Fitting a minibinder to a Streptomyces aminoglycoside adenylyltransferase domain

The surface this binder covers is a patchwork of helices and loops, with a greasy spot, a couple of histidines and a good deal of arginine and lysine. It belongs to an aminoglycoside adenylyltransferase domain-containing protein from Streptomyces. All structures and outcomes here come from computation, and none has been measured in an experiment.

The target: MIAASDTAKLLGAIRESVREHSDGEGHLADNRVLNGCRSVAFCCTQQWVAKRRAGRDVAAVSVEFRPLIEAAMQSFERPRSAAEPLPADAVREFLGWVGDRVEKAIGAAGA

The starting binder, 78 residues long: MSERAREILRRKLGPNARRRLQEFKVASFRIEAGREMAKEYLRELGKSPEVREALVEFIRDNGGDFDAEEVVREALSS

Here is the predicted structure of the unmutated complex.
């Protein structure tokens, strides 16, 4: 369990990260999706967990994004040279959703 | 991260292992800070091939939106 003052600081850092890397393109799209899952898991549990665990946890509860997250996990298990591109519009939609959840969590902590 | 990699890092980092690995996990939110910390760990500890492999596994699963293989090359190339 992360203390409340540390939670707000980490949420701010997460917001900056999501904003900085939300374009959805590039060979690191799988990492961006899985780090988005880590951000969602943190908003839910206040625990910062590794990419593989976060991906499994969010895919288990999100029907809408499950196919994208599963594709990201499959790509992540491959060597970097064999990583597959992910659909950029789907990645952007997912990261936008992550950003919205992070903003909501920041607002709730401030209330 | 495999159990073997976790044990290797625990032994190498000693009594500060939990704190140092947690610091990296937090730094990974900031791509530049996470990248630089990963390079520092690789330069400090990565001369042993066994420890280097464990670090790379940790960095890959817990790092930010950076290419872990690129970071390894940068850390070892000077």
């Amino acid at each position: 369990m992360i203390a409340a003052s540390d939670t707000a600081k980490l949420l701010g850092a997460i917001r900056e990260s999501v904003r900085e890397h939300s374009d959805g393109e590039g060979h690191l799209a799988d990492n961006r999706v899985l780090n988005g899952c880590r951000s969602v898991a943190f908003c839910c549990t206040q625990q910062w967990v590794a990419k593989r665990r976060a991906g499994r946890d969010v895919a288990a509860v999100s029907v809408e994004f499950r196919p994208l997250i599963e594709a990201a996990m499959q790509s992540f298990e491959r060597p970097r040279s064999a990583a597959e591109p992910l659909p950029a519009d789907a990645v952007r939609e997912f990261l936008g959703w992550v950003g919205d959840r992070v903003e909501k969590a920041i607002g709730a902590a401030g209330a | 991260m495999s159990e073997r990699a976790r044990e290797i890092l625990r032994r190498k980092l000693g009594p500060n292992a939990r704190r140092r690995l947690q610091e990296f996990k937090v730094a990974s939110f900031r791509i530049e800070a996470g990248r630089e910390m990963a390079k520092e760990y690789l330069r400090e500890l990565g001369k042993s091939p066994e420890v280097r492999e464990a670090l790379v596994e940790f960095i890959r699963d817990n790092g930010g939106d950076f290419d872990a293989e690129e970071v390894v090359r940068e850390a070892l190339s000077s």

The binder's second helix lies against the target's L10, A13, I14 and W48. Its fourth helix meets A50, K51, R52 and F76, and the loop that follows runs past R38, N35 and R32. Each variant is built on the best design so far, the working design. Swaps are always in the binder, and the residues they touch are the target's.

1. The first variant swaps K to V at position 25, F to L at 29, G to N at 64 and D to A at 65. K25 and G64 make backbone hydrogen bonds to W48 and K51, F29 fills the greasy spot, and D65 meets R32 and N35. Together the swaps are a large predicted loss for binding. The binder has no reliable placement, so there are no new contacts to read.

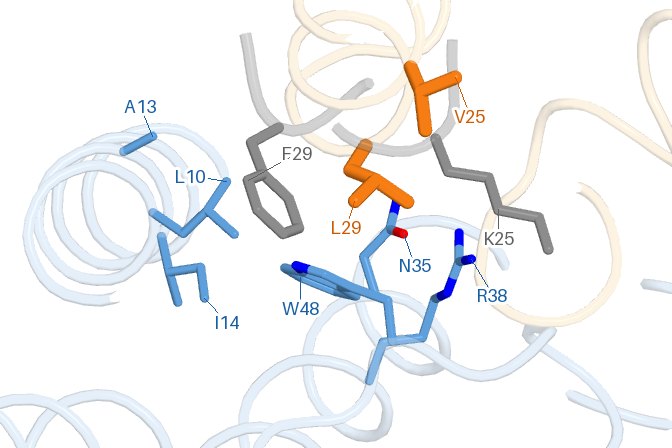
F to L at 29 and K to V at 25 near the target's L10, I14 and W48, with old side chains gray, new ones orange and target residues blue. Only one of the repeated predictions is pictured each time, with dashes for its possible hydrogen bonds; the text goes by what most predictions agree on, which may be fewer bonds.

2. Next come K to R at position 25, R to H at 30 and F to Y at 66. K25 bonds to W48 through its backbone, while R30 grazes A13 and F66 grazes L28. The predicted effect on binding is neutral, and the starting design stays. R25 only brushes R38 and W48, and the other contacts remain faint. Conservative changes at such light contacts probably matter little.

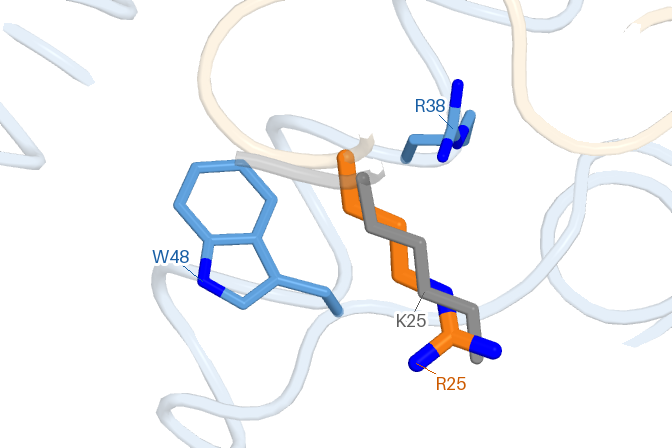
K to R at 25, with the target's R38 and W48.

3. This variant swaps F to L at position 29 and D to M at 65. F29 rests on L10, A13, I14 and W48, and D65 leans on R32 and hydrogen-bonds to N35. The binder is now expected to hold on more tightly, and this becomes the working design. L29 keeps I14 and W48, while M65 spreads across H21, N31, R32 and N35. A long, uncharged side chain may cover that patch better than a short acid, though the two swaps share the credit.

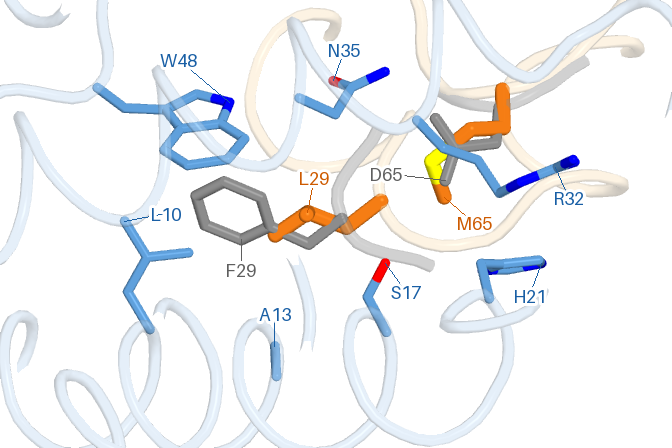
D to M at 65 and F to L at 29, with the target's L10, H21, R32, N35 and W48.

4. The swaps are R to M at position 30, G to Q at 63 and D to S at 67. R30 skims E16, the G63 backbone bonds to R38 and K51, and D67 lies against R80. They are a heavy loss for predicted binding, with no dependable pose. Glycine allows backbone angles that other residues resist, so losing G63 may distort the loop.

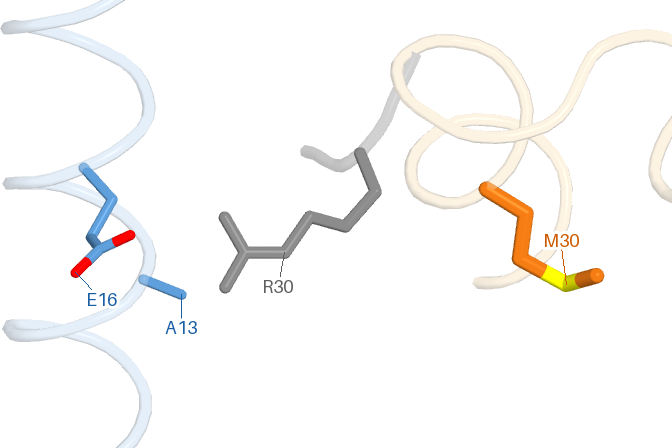
R to M at 30, laid onto the earlier design's pose, with the target's A13 and E16.

5. R to M at position 30 returns, now with E to A at 69. R30 has only its faint contact with E16, while E69 rests on P79 and R80 and hydrogen-bonds to the R80 backbone. The computed effect on binding is a steep reduction, again without a settled pose. Alanine cannot make that side-chain bond, but M30 is common to this variant and the previous one and is also suspect.

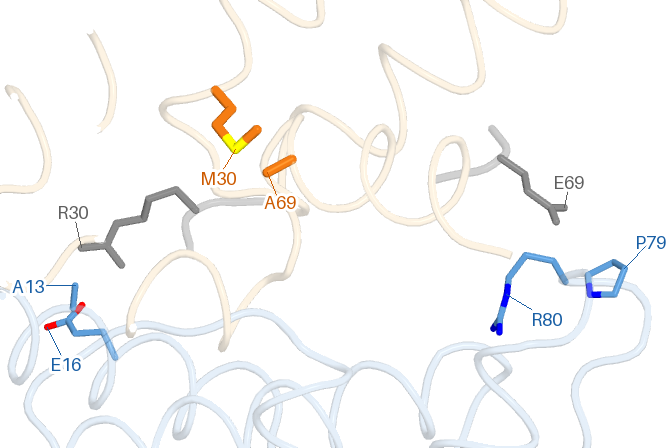
E to A at 69 and R to M at 30, laid onto the earlier design's pose, with the target's E16, P79 and R80.

6. Here we have L to F at position 29, R to N at 30, I to V at 31 and M to D at 65. L29 sits on I14 and W48, R30 is just within reach of E16, I31 rests on H21, and M65 covers its patch. The binder is predicted to hold on far more loosely. F29 regains L10 and A13, but N30 has no lasting contact, V31 hardly reaches H21, D65 gives up N31, and the G64 bond to K51 disappears. Undoing variant 3 likely accounts for part of the drop.

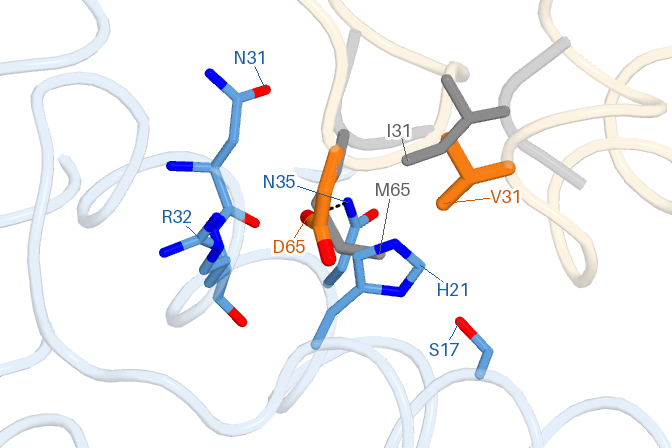
M to D at 65 and I to V at 31, with the target's H21, N31, R32 and N35.

7. I to V at position 31 now joins R to K at 60 and M to L at 65. I31 touches H21, and M65 spans H21, N31, R32 and N35. R60 bonds to K51, F76 and R78, close to the like charges of R52 and R80. The set is a predicted gain for binding and becomes the working design. V31 eases off H21, and L65 covers the same patch. K60 keeps K51 and F76, drops R78 and is no longer near R80, while the binder's E57 gains a salt bridge to R52. Less repulsion is a plausible reason.

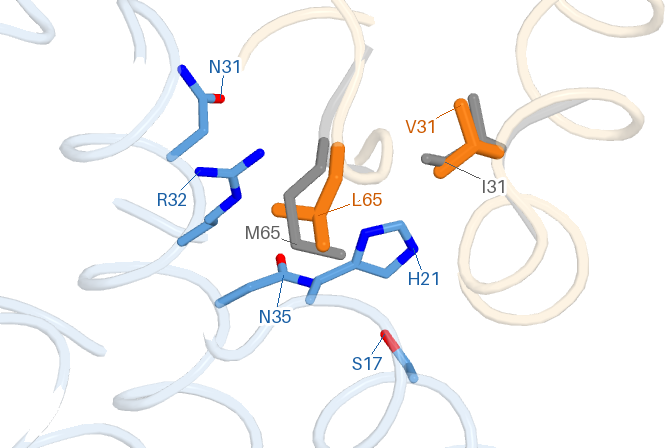
M to L at 65 and I to V at 31, with the target's H21, N31, R32 and N35.

8. The swaps are D to T at position 61, N to D at 62, L to I at 65 and E to R at 69. D61 lies on A50, bonds to the K51 and R52 backbone, and forms a salt bridge with R52. The N62 backbone bonds to R38, L65 covers its patch, and E69 holds R80. The modelled effect on binding is a sharp reduction, with no trustworthy pose. Threonine cannot form the salt bridge, and R69 probably repels R80.

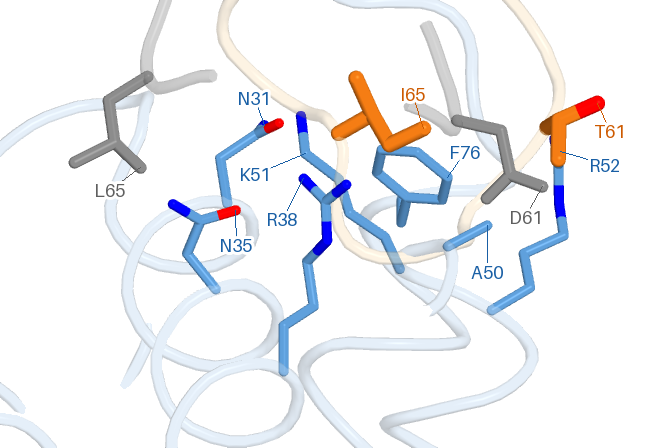
L to I at 65 and D to T at 61, laid onto the earlier design's pose, with the target's N31, N35, K51 and R52.

9. This variant swaps M to F at position 37, K to S at 47, G to F at 63 and L to E at 65. M37 and K47 have no regular partners, G63 bonds to R38 and K51, and L65 lies between H21 and N35. The expected hold is much looser, and the binder finds no clear seat. A bulky ring in place of glycine and an acid at 65 are both plausible causes.

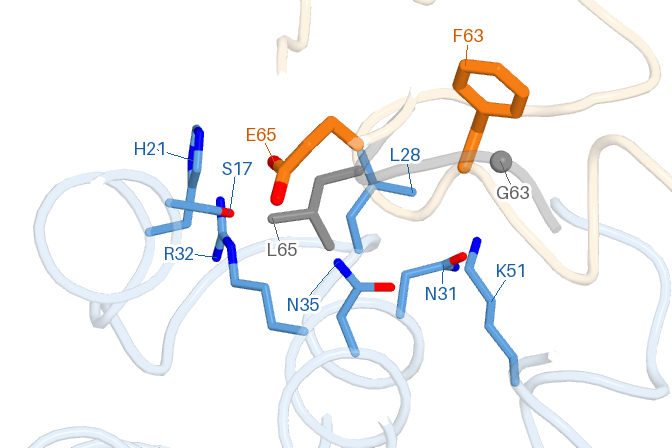
L to E at 65 and G to F at 63, laid onto the earlier design's pose, with the target's H21, R32, N35 and K51.

10. Next are D to S at position 61, L to F at 65 and E to D at 69, whose old side chains engage R52, the H21 patch and R80 respectively. They are a large predicted loss for binding. S61 keeps only the backbone-to-backbone bond with K51, and the binder's E57 also loses its salt bridge to R52. F65 loses N31, and D69 touches R80 without bonding to it. The binder's L29 gains a backbone bond to S17, but the lost polar contacts probably outweigh it.

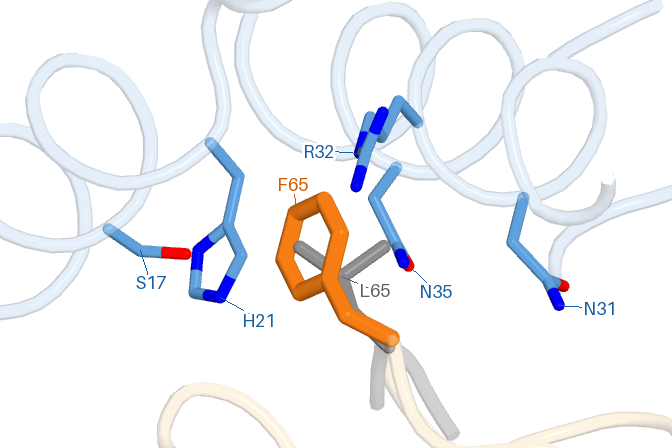
L to F at 65, with the target's S17, H21, N31, R32 and N35.

11. Now come D to W at position 61, N to Q at 62 and E to K at 69, at residues that bond to R52, R38 and R80 respectively. The predicted effect on binding is a severe reduction, and the placement is uncertain. Both acids are gone from a basic surface, which likely removes attraction the binder relies on.

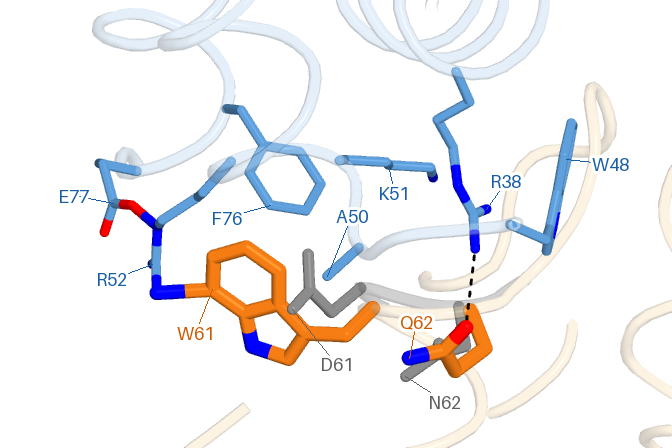
D to W at 61 and N to Q at 62, with the target's R38, A50, K51 and R52.

12. The swaps are G to S at position 14, Q to E at 22 and L to M at 65. Only L65 touches the target consistently, at H21, N31, R32 and N35. The binder is predicted to hold on more tightly, making this the working design. S14 and E22 stay clear of the target, M65 loses N31, and both the E57 salt bridge and the G64 bond to K51 vanish. The contacts do not explain this gain.

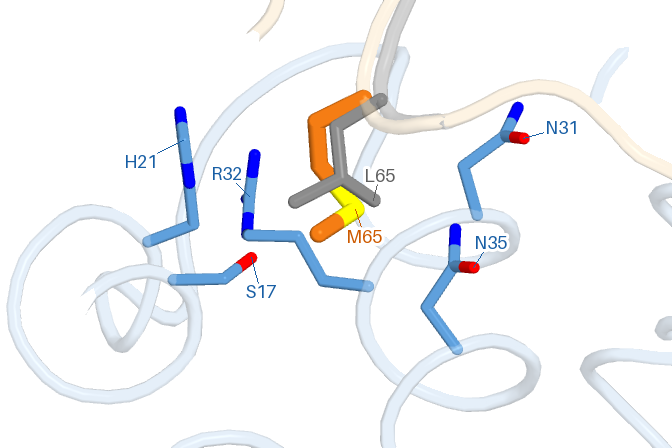
L to M at 65, with the target's H21, N31, R32 and N35.

13. This variant pairs K to Q at position 25 with V to E at 31. K25 has its backbone bond to W48, and V31 brushes H21. The pair is a major loss for computed binding. Yet both contacts survive, and the binder's G64 gains backbone bonds to N35 and K51. The contacts offer no explanation.

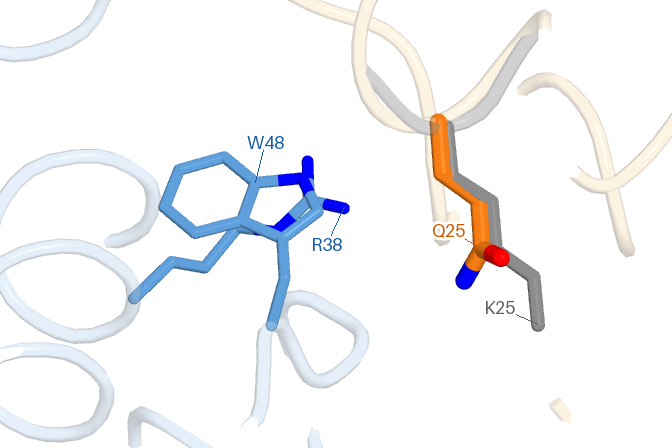
K to Q at 25, with the target's R38 and W48.

14. Here the swaps are K to L at position 60, D to Y at 67 and E to D at 69. K60 bonds to K51 and F76, D67 meets H27 and R80, and E69 holds P79 and R80. The expected effect on binding is a large reduction, with no reliable pose. Leucine cannot hydrogen-bond to the F76 backbone, and aspartate at 69 may again fall short.

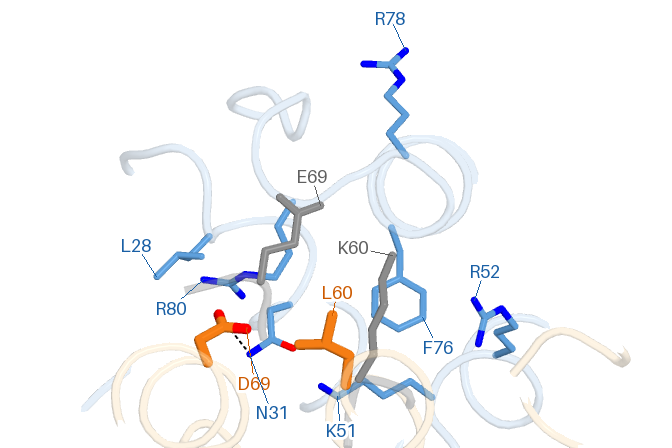
K to L at 60 and E to D at 69, with the target's K51, R52, F76 and R80.

15. Next come L to F at position 29, V to T at 31, D to E at 61 and E to I at 69. L29 rests on A13, I14 and W48, V31 skims H21, and the acids hold R52 and R80. The modelled hold is far looser, and no convincing pose emerges. E61 keeps its charge, so side-chain length may matter there, though losing E69 could be enough.

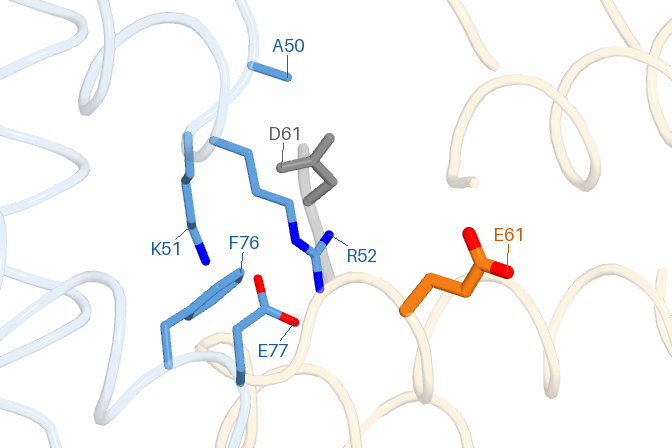
D to E at 61, laid onto the earlier design's pose, with the target's A50, K51 and R52.

16. The swaps are L to A at position 29, N to Y at 62, D to E at 67 and E to R at 69. L29 occupies the greasy spot, N62 bonds to R38, and both acids lie against R80. They are a steep predicted loss for binding, leaving the pose unresolved. Alanine is probably too small for the spot, and R69 again brings a positive charge toward R80.

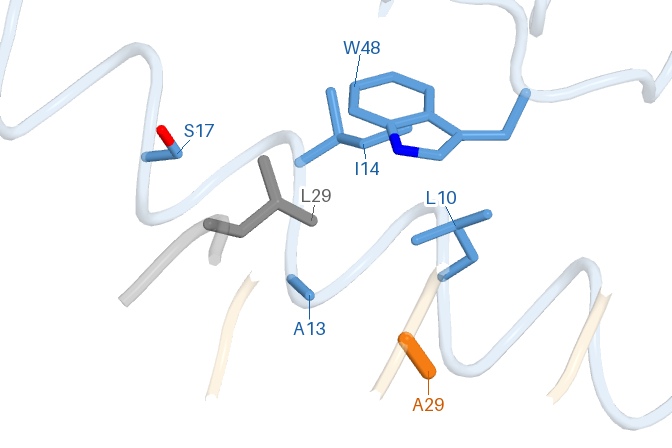
L to A at 29, laid onto the earlier design's pose, with the target's L10, A13, I14 and W48.

17. This variant swaps R to K at position 35, Y to L at 41, V to I at 56 and M to Y at 65. Only M65 has steady partners, in H21, R32 and N35. The predicted effect on binding is an improvement, and all four swaps are kept. The first three positions still make no lasting contact, while Y65 adds S17 and a backbone bond to N31. The binder's G64 bonds to N35 and K51, and L29 trades A13 for L10, which V26 releases. Tyrosine's broad ring and polar tip may suit this partly polar patch, though no variant isolates it.

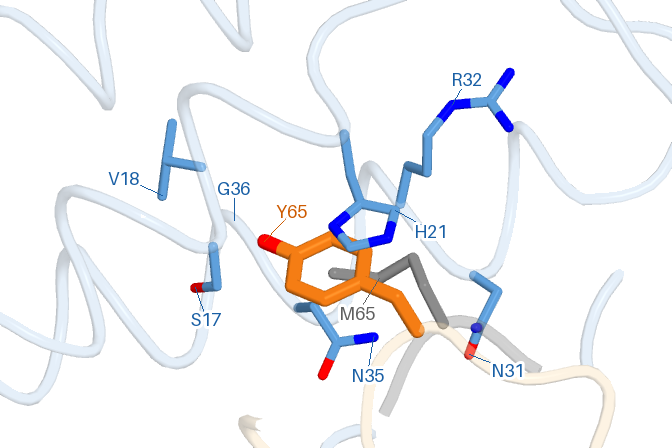
M to Y at 65, with the target's S17, H21, N31, R32 and N35.

Variant 17 is the best design overall, with a confidently modelled interface and predicted binding far better than at the start. It carries S14, E22, L29, V31, K35, L41, I56, K60 and Y65.

The final binder: MSERAREILRRKLSPNARRRLEEFKVASLRVEAGKEMAKELLRELGKSPEVREALIEFIKDNGGYFDAEEVVREALSS

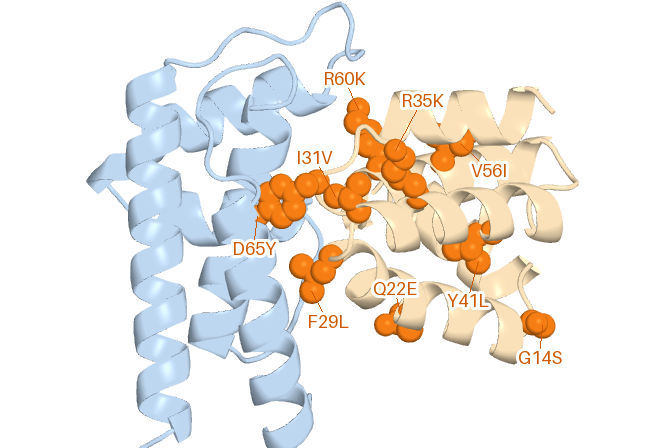
The whole final complex, with the target pale blue, the binder pale orange and the side chains that differ from the start as orange spheres.

What does this target want from a binder? The predictions favor an interface carried by binder positions 60 to 69, with leucine at 29 against the target's L10, I14 and W48 and the backbone at 25 bonded to W48. They favor lysine at 60 by F76, aspartate at 61 for K51 and R52, and glutamate at 69 for R80. Keeping N62, G63 and G64 preserves backbone bonds to R38 and K51, and D67 sits beside R80. At 65 they favor a sizeable uncharged side chain over H21, R32 and N35: methionine, leucine and tyrosine each feature in a gain, although isoleucine and phenylalanine appear only in losses.

The predictions argue against replacing D61 or E69, adding bulk to the glycines, putting an acid at 65 or removing the positive charge at 25. They also suggest caution with methionine or asparagine at 30 and polar residues at 31. Every variant changes several residues at once, so these preferences are inferred from combinations.